# A nanobody against a mixed polar and nonpolar site on precorrin-8X methylmutase

The site on precorrin-8X methylmutase from Eubacteriales posed a problem of mixed chemistry. Charged side chains lay among aliphatic and aromatic ones, spread over helices, loops and a short strand. A nanobody had to cover the nonpolar surface without stripping water from polar groups that it could not pair. All structures and outcomes described here were computed, and none was measured in an experiment.

Target sequence: MRQHTLPADIERTSMQIISEELSQQKIELAPENAAVVRRVIHTTADFEYAHTLRFTQNAVQYGVDSLKRGNTIVTDTNMALAGISKPSLAALDATAQCFMADPQVAATAKRQGTTRAVASMQYAAQVCPNAIFAVGNAPTALLALCDLLEQNVLRPALVIAVPVGFVNVVESKEKVFSACLARNIPCIAAMGRKGGSTVAAAICNALLYTATGRLDPAARGWQG

Starting nanobody: DVQLVESGGGLVQAGGSLRLSCAASGFTFSSYAMYWGRQAPGKGREWVSGISPGSNMTAYASSVKGRFTISRDNAKNTLYLQMNNLKPEDTALYYCAKTDSKYSNDLYWGQGTQVTVSS

Structure prediction before any mutation:
Amino acid sequence: MRQHTLPADIERTSMQIISEELSQQKIELAPENAAVVRRVIHTTADFEYAHTLRFTQNAVQYGVDSLKRGNTIVTDTNMALAGISKPSLAALDATAQCFMADPQVAATAKRQGTTRAVASMQYAAQVCPNAIFAVGNAPTALLALCDLLEQNVLRPALVIAVPVGFVNVVESKEKVFSACLARNIPCIAAMGRKGGSTVAAAICNALLYTATGRLDPAARGWQG
Amino acid sequence: DVQLVESGGGLVQAGGSLRLSCAASGFTFSSYAMYWGRQAPGKGREWVSGISPGSNMTAYASSVKGRFTISRDNAKNTLYLQMNNLKPEDTALYYCAKTDSKYSNDLYWGQGTQVTVSS
């Protein structure tokens, strides 16, 4: 007897369990954001994200529309890049990149006495200033994005601000969220100390799955 | 204190119409997306409709699309749901909702108004 369960069937069952647990905890999500929130909970097994994720108005829809037009996702780590669905990118003629290993980024970081994370954001602003930026590790990358926004050299389609940690993490997320609001730039942030490259990738994948019509079957009808 | 007070429910024959209202106070109404949800006896609460702060975007559950119309009057701090061609399966307690804060994901719900559709 075959024991193989299709990946879609496993994910469908997991999303049903998450929906049941949300109901048991009396957690009800804003409909327009629910696909993203559920995906993050699915990846982390942490229901606190239902309360700590913040969304500017229509952030999810703006990200989805941008990906449907074939935009680029820029990550601050190769780990986040590795977690992003390549088939979904290909279906949309979209791309994802991480500039951490770029020789020009390394040279700039050394010359300026800064980190590769900061230099990679600066480089991304030159080559894809309208990209979706997904930051899962470095609060200094978020601060660099804030500076680039203030200089008017960057106008992202969406900023995903989900670094994890204790030092400058909370402050950097609040700063970039405020900077995006002030400039009418869509932003999704995980407030507090929680986040990570896997959260950044999960958010990107939720947007990609929505854009390609690969919604969670268990949430059929309303995803929100 | 935030208050969401629904009214306009009642008993109506199938095919009839009702207009629900939700009076909002204690927050800047015009800054929030607003929602209607409903809960039928013995079932979980389900989303019905949503409207953006400026009324430029609306959304409906497939079960009510074409029959229900969400609207808002920001000057009166009031959310509306016009329900036409009502069916017995529309029988439920109807709630309005807002997000807990403008950017949060949690919903704050009103107390509800009962809609009963007789066959």

Residues were numbered sequentially along each chain, not by an antibody scheme. Each design was built on, and compared with, the best sequence so far, called the template.

## The binder's tyrosines and CDR2 edge

Design 1 combined Tyr35Lys in CDR1 with Tyr103Val in CDR3. Tyr35 had rested against target Pro31 and Glu32, hydrogen bonding to the latter. Tyr103 had touched target Arg54, Phe55, Phe177 and Leu181, pairing its backbone with that of Phe55. The modelled interaction got weaker. The variant could not be placed reliably, but the loss of broad aromatic surfaces was a plausible cause.

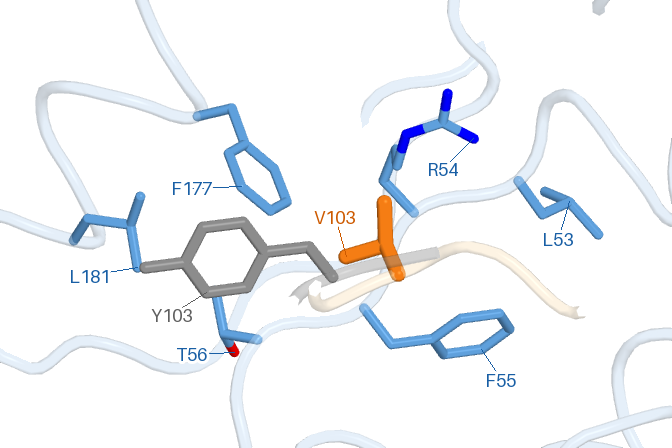
Tyr103Val, overlaid on the template's pose near target Arg54, Phe55, Phe177 and Leu181, with the old side chain gray, the new one orange and target residues blue. Dashes in these pictures mark polar contacts in a single prediction; only those that persist from model to model count as bonds in the text.

Design 2 made Ser52Gln in CDR2 and Asp106Glu in CDR3. Ser52 had lacked a steady partner, while Asp106 had touched and hydrogen bonded to target His51. By the model, this design was more likely to bind, and it became the template. Gln52 hydrogen bonded to target Asn58 and lay against Asn58 and Trp222, while Glu106 kept target His51 and also reached Ile27. Nearby, binder Asn105 gained target Val37, and binder Ser104 eased away from target Arg54. Longer side chains probably spanned gaps, although their separate contributions were unresolved.

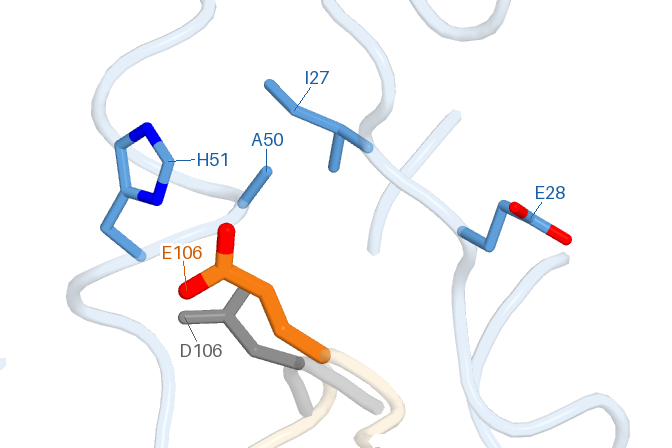
Asp106Glu beside target Ile27, Glu28, Ala50 and His51.

Design 3 introduced Gln52Ala and Met57Thr. Gln52 had engaged target Asn58 and Trp222, and Met57 had lain across target Trp222 and Gln223. The predicted interaction weakened. Neither smaller residue held a contact, and binder Thr58 lost its backbone hydrogen bond to target Gln223. The shortened side chains seemed unable to reach these target loops.

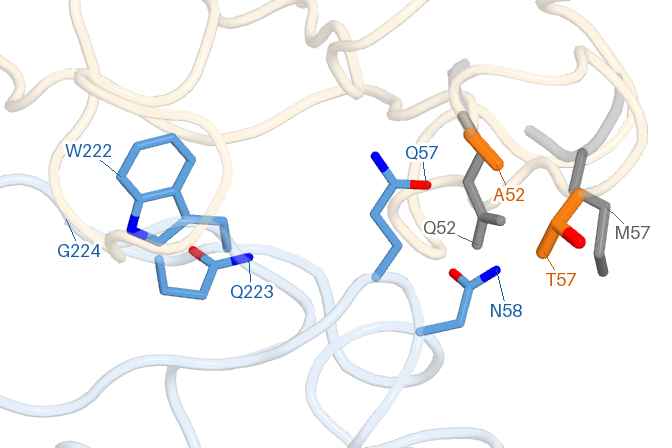
Gln52Ala and Met57Thr near target Gln57, Asn58, Trp222 and Gln223.

## CDR3 along the target's loop and helices

Design 4 paired Pro53Glu with Asn105Tyr. Pro53 had touched target Gln57. Asn105 had sat against target Val37 and Phe55, with hydrogen bonds to target Asn33 and the backbones of Ala30 and Leu53. The model made this design far less likely to bind and gave no dependable arrangement. A bulky ring may not have fitted the asparagine's niche, though replacing the rigid proline could also have unsettled CDR2.

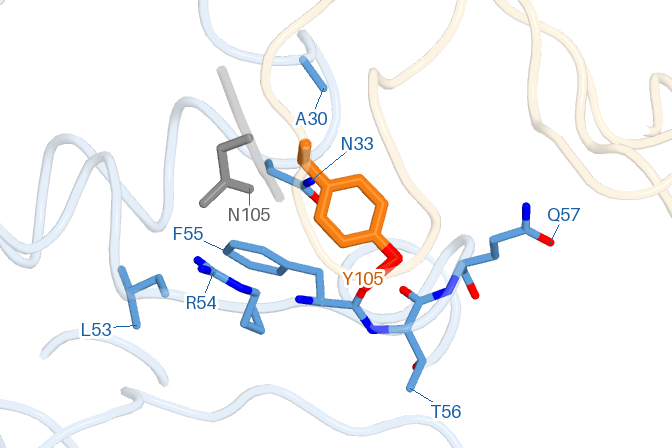
Asn105Tyr among target Ala30, Asn33, Leu53 and Phe55.

In design 5, Thr58Ala accompanied Glu106Asp. Thr58 had paired its backbone with target Gln223, and Glu106 had contacted target Ile27 and His51. The result was a weaker modelled interaction. Asp106 kept only the hydrogen bond to His51, Ala58 had no lasting contact, and binder Gln52 lost both its bond to target Asn58 and its packing against Trp222. Reduced coverage of target Ile27 offered one explanation, consistent with design 2.

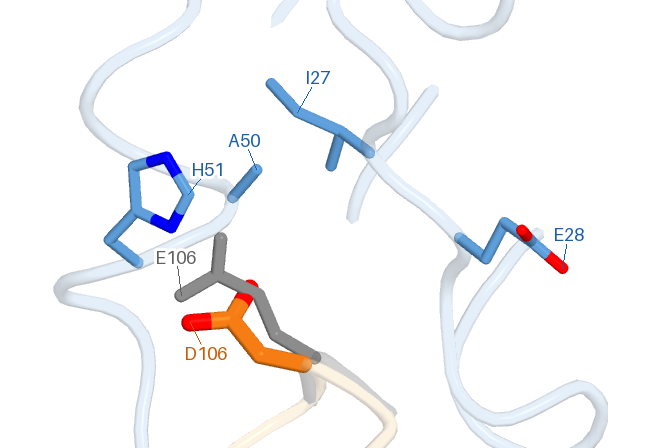
Glu106Asp with target Ile27, Glu28, Ala50 and His51.

Design 6 carried Gln52Asn and Leu107Ala. Gln52 had reached target Asn58 and Trp222, while Leu107 had run along target Glu28, Leu29 and Ala30, sharing a backbone hydrogen bond with Glu28. The computed interaction became much weaker, and the new contacts were uncertain. Alanine could in principle keep that backbone bond, so lost leucine packing or the shorter amide at position 52 seemed likelier causes.

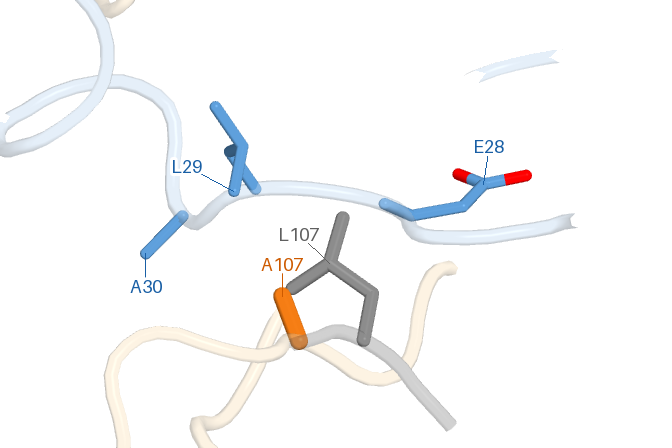
Leu107Ala alongside target Glu28, Leu29 and Ala30.

## Around target Pro31, Arg54 and Trp222

Design 7 tested Tyr35Asn with Ser104Trp. In this template Tyr35 had touched target Trp222 as well as Pro31 and Glu32, whereas Ser104 had only grazed target Leu53 and Arg54. Binding became far less likely by the model, which found no convincing placement. Asparagine may have been too small to replace the ring, or tryptophan too large to sit beside the target strand.

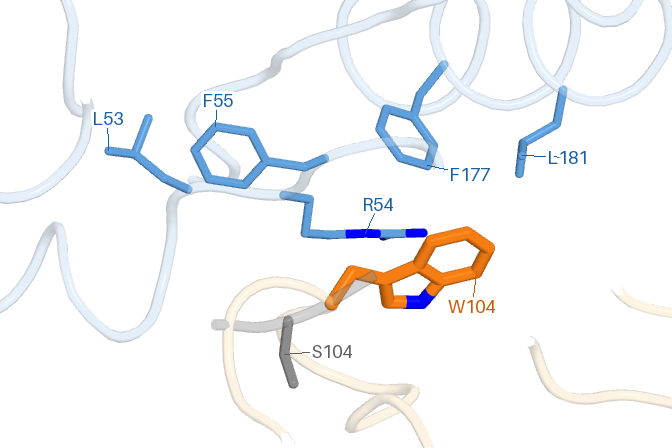
Ser104Trp near target Leu53, Arg54, Phe55, Phe177 and Leu181.

Design 8 joined Met57Tyr to Ser104Asp. Met57 had covered target Trp222 and Gln223, and Ser104 had lightly brushed target Leu53 and Arg54. The modelled interaction weakened sharply, leaving no trustworthy geometry. Any attraction between aspartate and target Arg54 was apparently insufficient. Burying a carboxylate, or exchanging flexible methionine for a rigid ring, might have been costly.

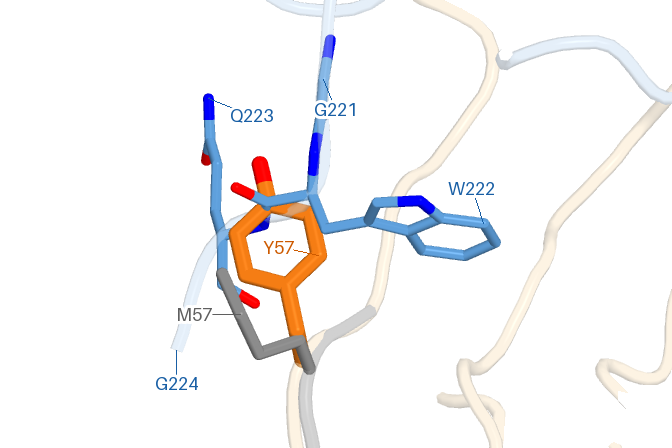
Met57Tyr, overlaid on the template's pose, beside target Gly221, Trp222, Gln223 and Gly224.

Design 9 comprised Ile51Phe and Thr99Trp. Ile51 had made only glancing contact with target Trp222, as had Thr99 with target Ala30. This variant was predicted to be much less likely to bind. Its position on the target was unresolved, so contacts could not explain the result. The larger rings may have crowded the nanobody's own loops.

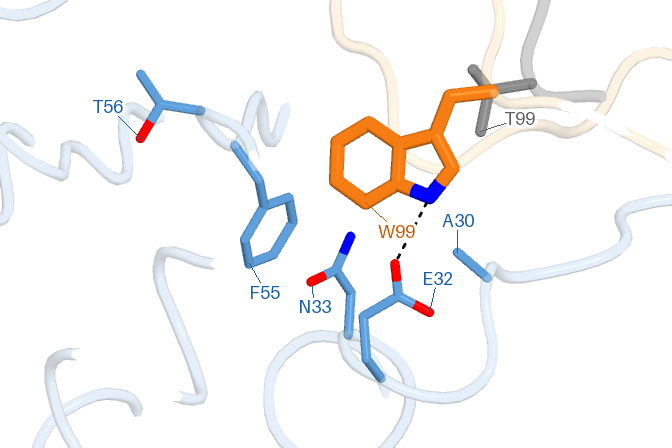
Thr99Trp near target Ala30, Glu32, Asn33, Phe55 and Thr56.

Design 10 made Tyr35Leu and Asn105Met. Besides their packing, Tyr35 had hydrogen bonded to target Glu32, and Asn105 to target Asn33 and nearby backbone. A much weaker computed interaction followed, without a well-defined complex. Neither replacement could donate a side-chain hydrogen bond, which suggested that nonpolar bulk was inadequate at one or both positions.

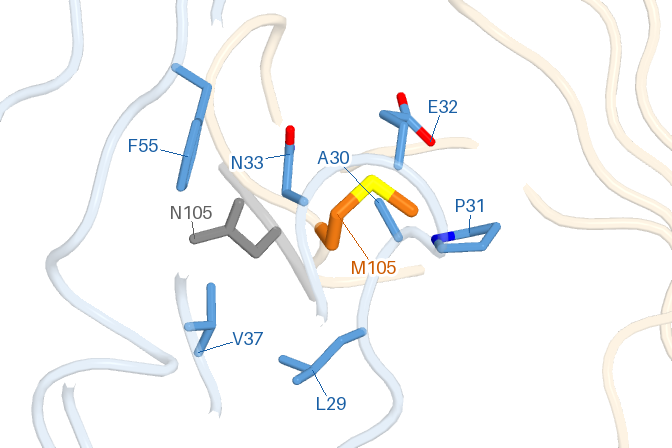
Asn105Met, overlaid on the template's pose, among target Ala30, Asn33, Val37 and Phe55.

## CDR2 beside the target's C-terminal loop

Design 11, still built on design 2, made Gln52Gly alone, removing the side chain that had met target Asn58 and Trp222. The modelled interaction got weaker. Gly52 found no steady partner, and binder Thr58 lost its backbone bond to target Gln223. This isolated a contribution from position 52, probably through glutamine's reach, although glycine could also have loosened the loop.

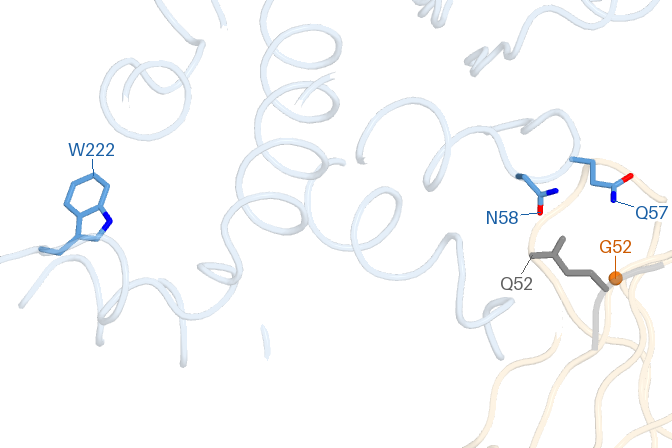
Gln52Gly facing target Gln57, Asn58 and Trp222.

Design 12 made Thr58Leu, where the threonine had bonded to target Gln223 through its backbone. The predicted interaction was about unchanged, and the template was kept. Leu58 held no persistent contact, and binder Gln52 lost its hydrogen bond to target Asn58. These bonds therefore seemed to contribute little, perhaps because water could readily replace them.

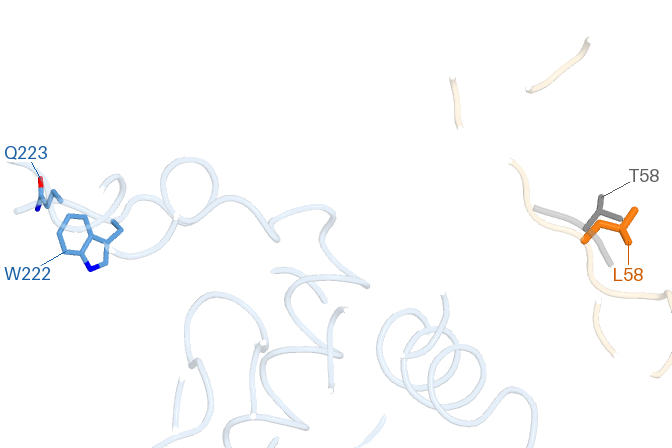
Thr58Leu next to target Trp222 and Gln223.

## The patch at target Ile27, Ala50 and His51

Design 13 made Glu106Val. The glutamate had leaned on target Ile27 and His51 and hydrogen bonded to the histidine. The modelled interaction got much stronger, and this design became the template. Val106 nestled against target Ile27 and Ala50. The gain came even though binder Gln52 and Ala59 lost their packing against target Trp222, and binder Thr58 its bond to target Gln223. The patch apparently preferred a compact nonpolar group to a carboxylate, which is costly to pull out of water.

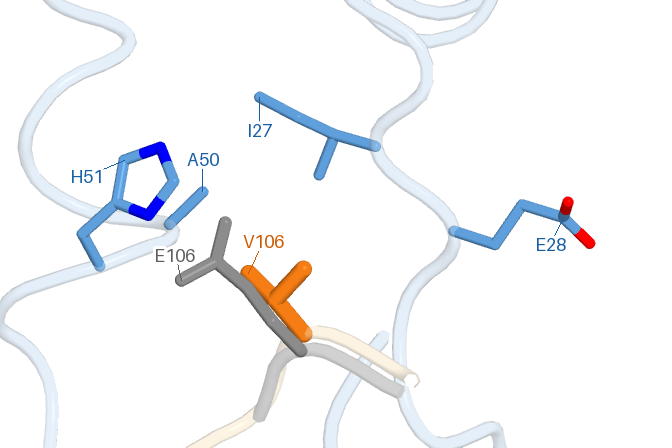
Glu106Val beside target Ile27, Glu28, Ala50 and His51.

Design 14 combined Gln52Ser and Val106Phe. In the new template Gln52 had touched target Gln57 and Asn58 and hydrogen bonded to target Glu32, while Val106 had occupied the Ile27 and Ala50 patch. By the model, binding was far less likely, and no reliable orientation emerged. Phenylalanine may have overfilled the patch, with the shorter serine possibly adding to the loss.

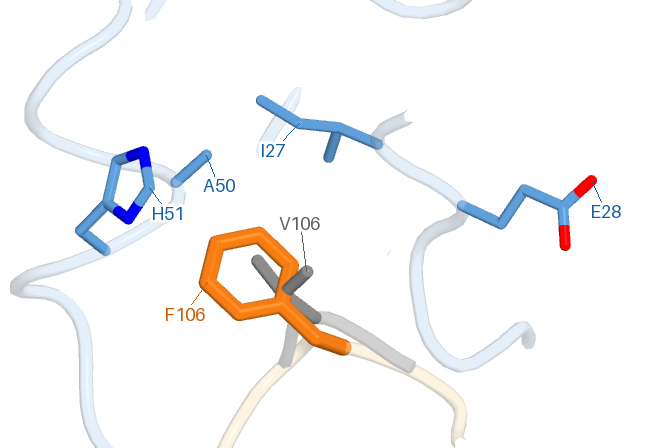
Val106Phe with target Ile27, Glu28, Ala50 and His51.

Design 15 brought together Pro53Ala and Val106Glu. Pro53 had met target Gln57 through packing and a backbone hydrogen bond, and Val106 had touched target Ile27 and Ala50. The computed interaction weakened greatly. Ala53 only skimmed Gln57, while Glu106 resumed its earlier contacts with target Ile27 and His51. Given design 13, the returning carboxylate probably explained much of the decline, leaving the proline's role uncertain.

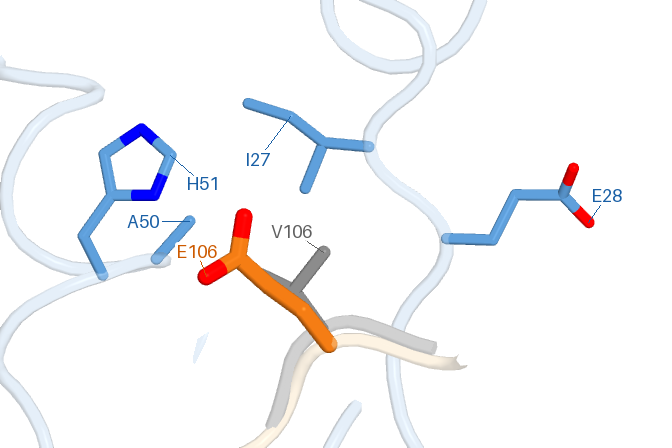
Val106Glu near target Ile27, Glu28, Ala50 and His51.

## The charges at target Arg54 and Glu32

Design 16 introduced Asp100His and Ser101Glu in CDR3. Asp100 had made no consistent contact, and Ser101 had scarcely reached target Arg54. The predicted interaction grew stronger, and both substitutions entered the template. Glu101 formed a salt bridge with Arg54, and binder Ser104 settled against the same arginine, while His100 had no steady target partner. The charge pair was the likeliest reason, although an indirect effect of histidine could not be excluded.

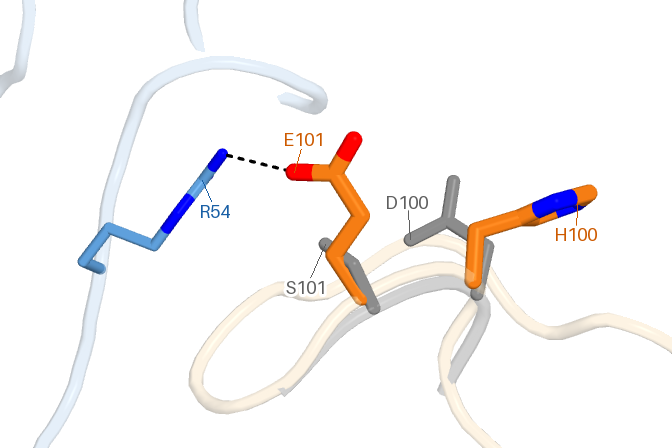
Ser101Glu and Asp100His with target Arg54.

Design 17 paired Tyr35Asn with Ser104Ala. Tyr35 had covered target Pro31 and Glu32, hydrogen bonding to the glutamate, and Ser104 had rested on target Arg54. The model rated it much less likely to bind and could not position it with confidence. Because serine to alanine was a small change, suspicion fell mainly on the missing tyrosine, though that substitution was never made alone.

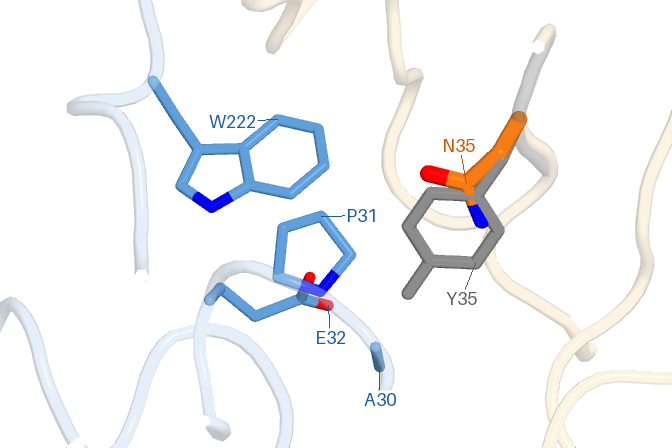
Tyr35Asn, overlaid on the template's pose, near target Ala30, Pro31, Glu32 and Trp222.

## The whole interface

Design 16 ranked highest overall, with a far stronger modelled interaction than the starting nanobody. It differed from the start by Ser52Gln, Asp100His, Ser101Glu and Asp106Val.

Its sequence: DVQLVESGGGLVQAGGSLRLSCAASGFTFSSYAMYWGRQAPGKGREWVSGIQPGSNMTAYASSVKGRFTISRDNAKNTLYLQMNNLKPEDTALYYCAKTHEKYSNVLYWGQGTQVTVSS

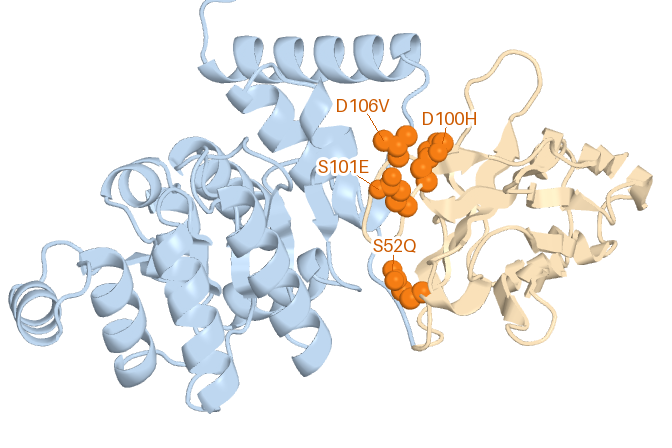
The final complex, with the target pale blue, the binder pale orange and the side chains that differ from the start as orange spheres.

In this confidently predicted interface, binder Tyr103, Asn105 and Leu107 paired their backbones with target Phe55, Ala30 and Glu28, respectively. Binder Tyr35 and Trp47 lay against target Pro31, binder Arg45 and Trp109 engaged target Glu28, and CDR2 met the target loops around Asn58 and Trp222.

The predictions most clearly favored a compact nonpolar side chain at binder position 106 and the reach of glutamine at 52, both supported by single substitutions. Paired substitutions pointed, less directly, to an acidic residue at 101 facing target Arg54, tyrosines at 35 and 103, a small hydrogen-bonding amide at 105 and leucine at 107. They also supported keeping Pro53, Met57 and Ser104, whereas position 58 tolerated leucine.

The predictions disfavored a carboxylate at 106, even one that hydrogen bonded to target His51. Designs that trimmed the tyrosines or Leu107 fared worse, as did those that put aromatic rings at 51, 57, 99, 104, 105 or 106, though each of these changes came with a second substitution. Matching side-chain size and polarity to each patch appeared to matter more than adding bulk or preserving every hydrogen bond.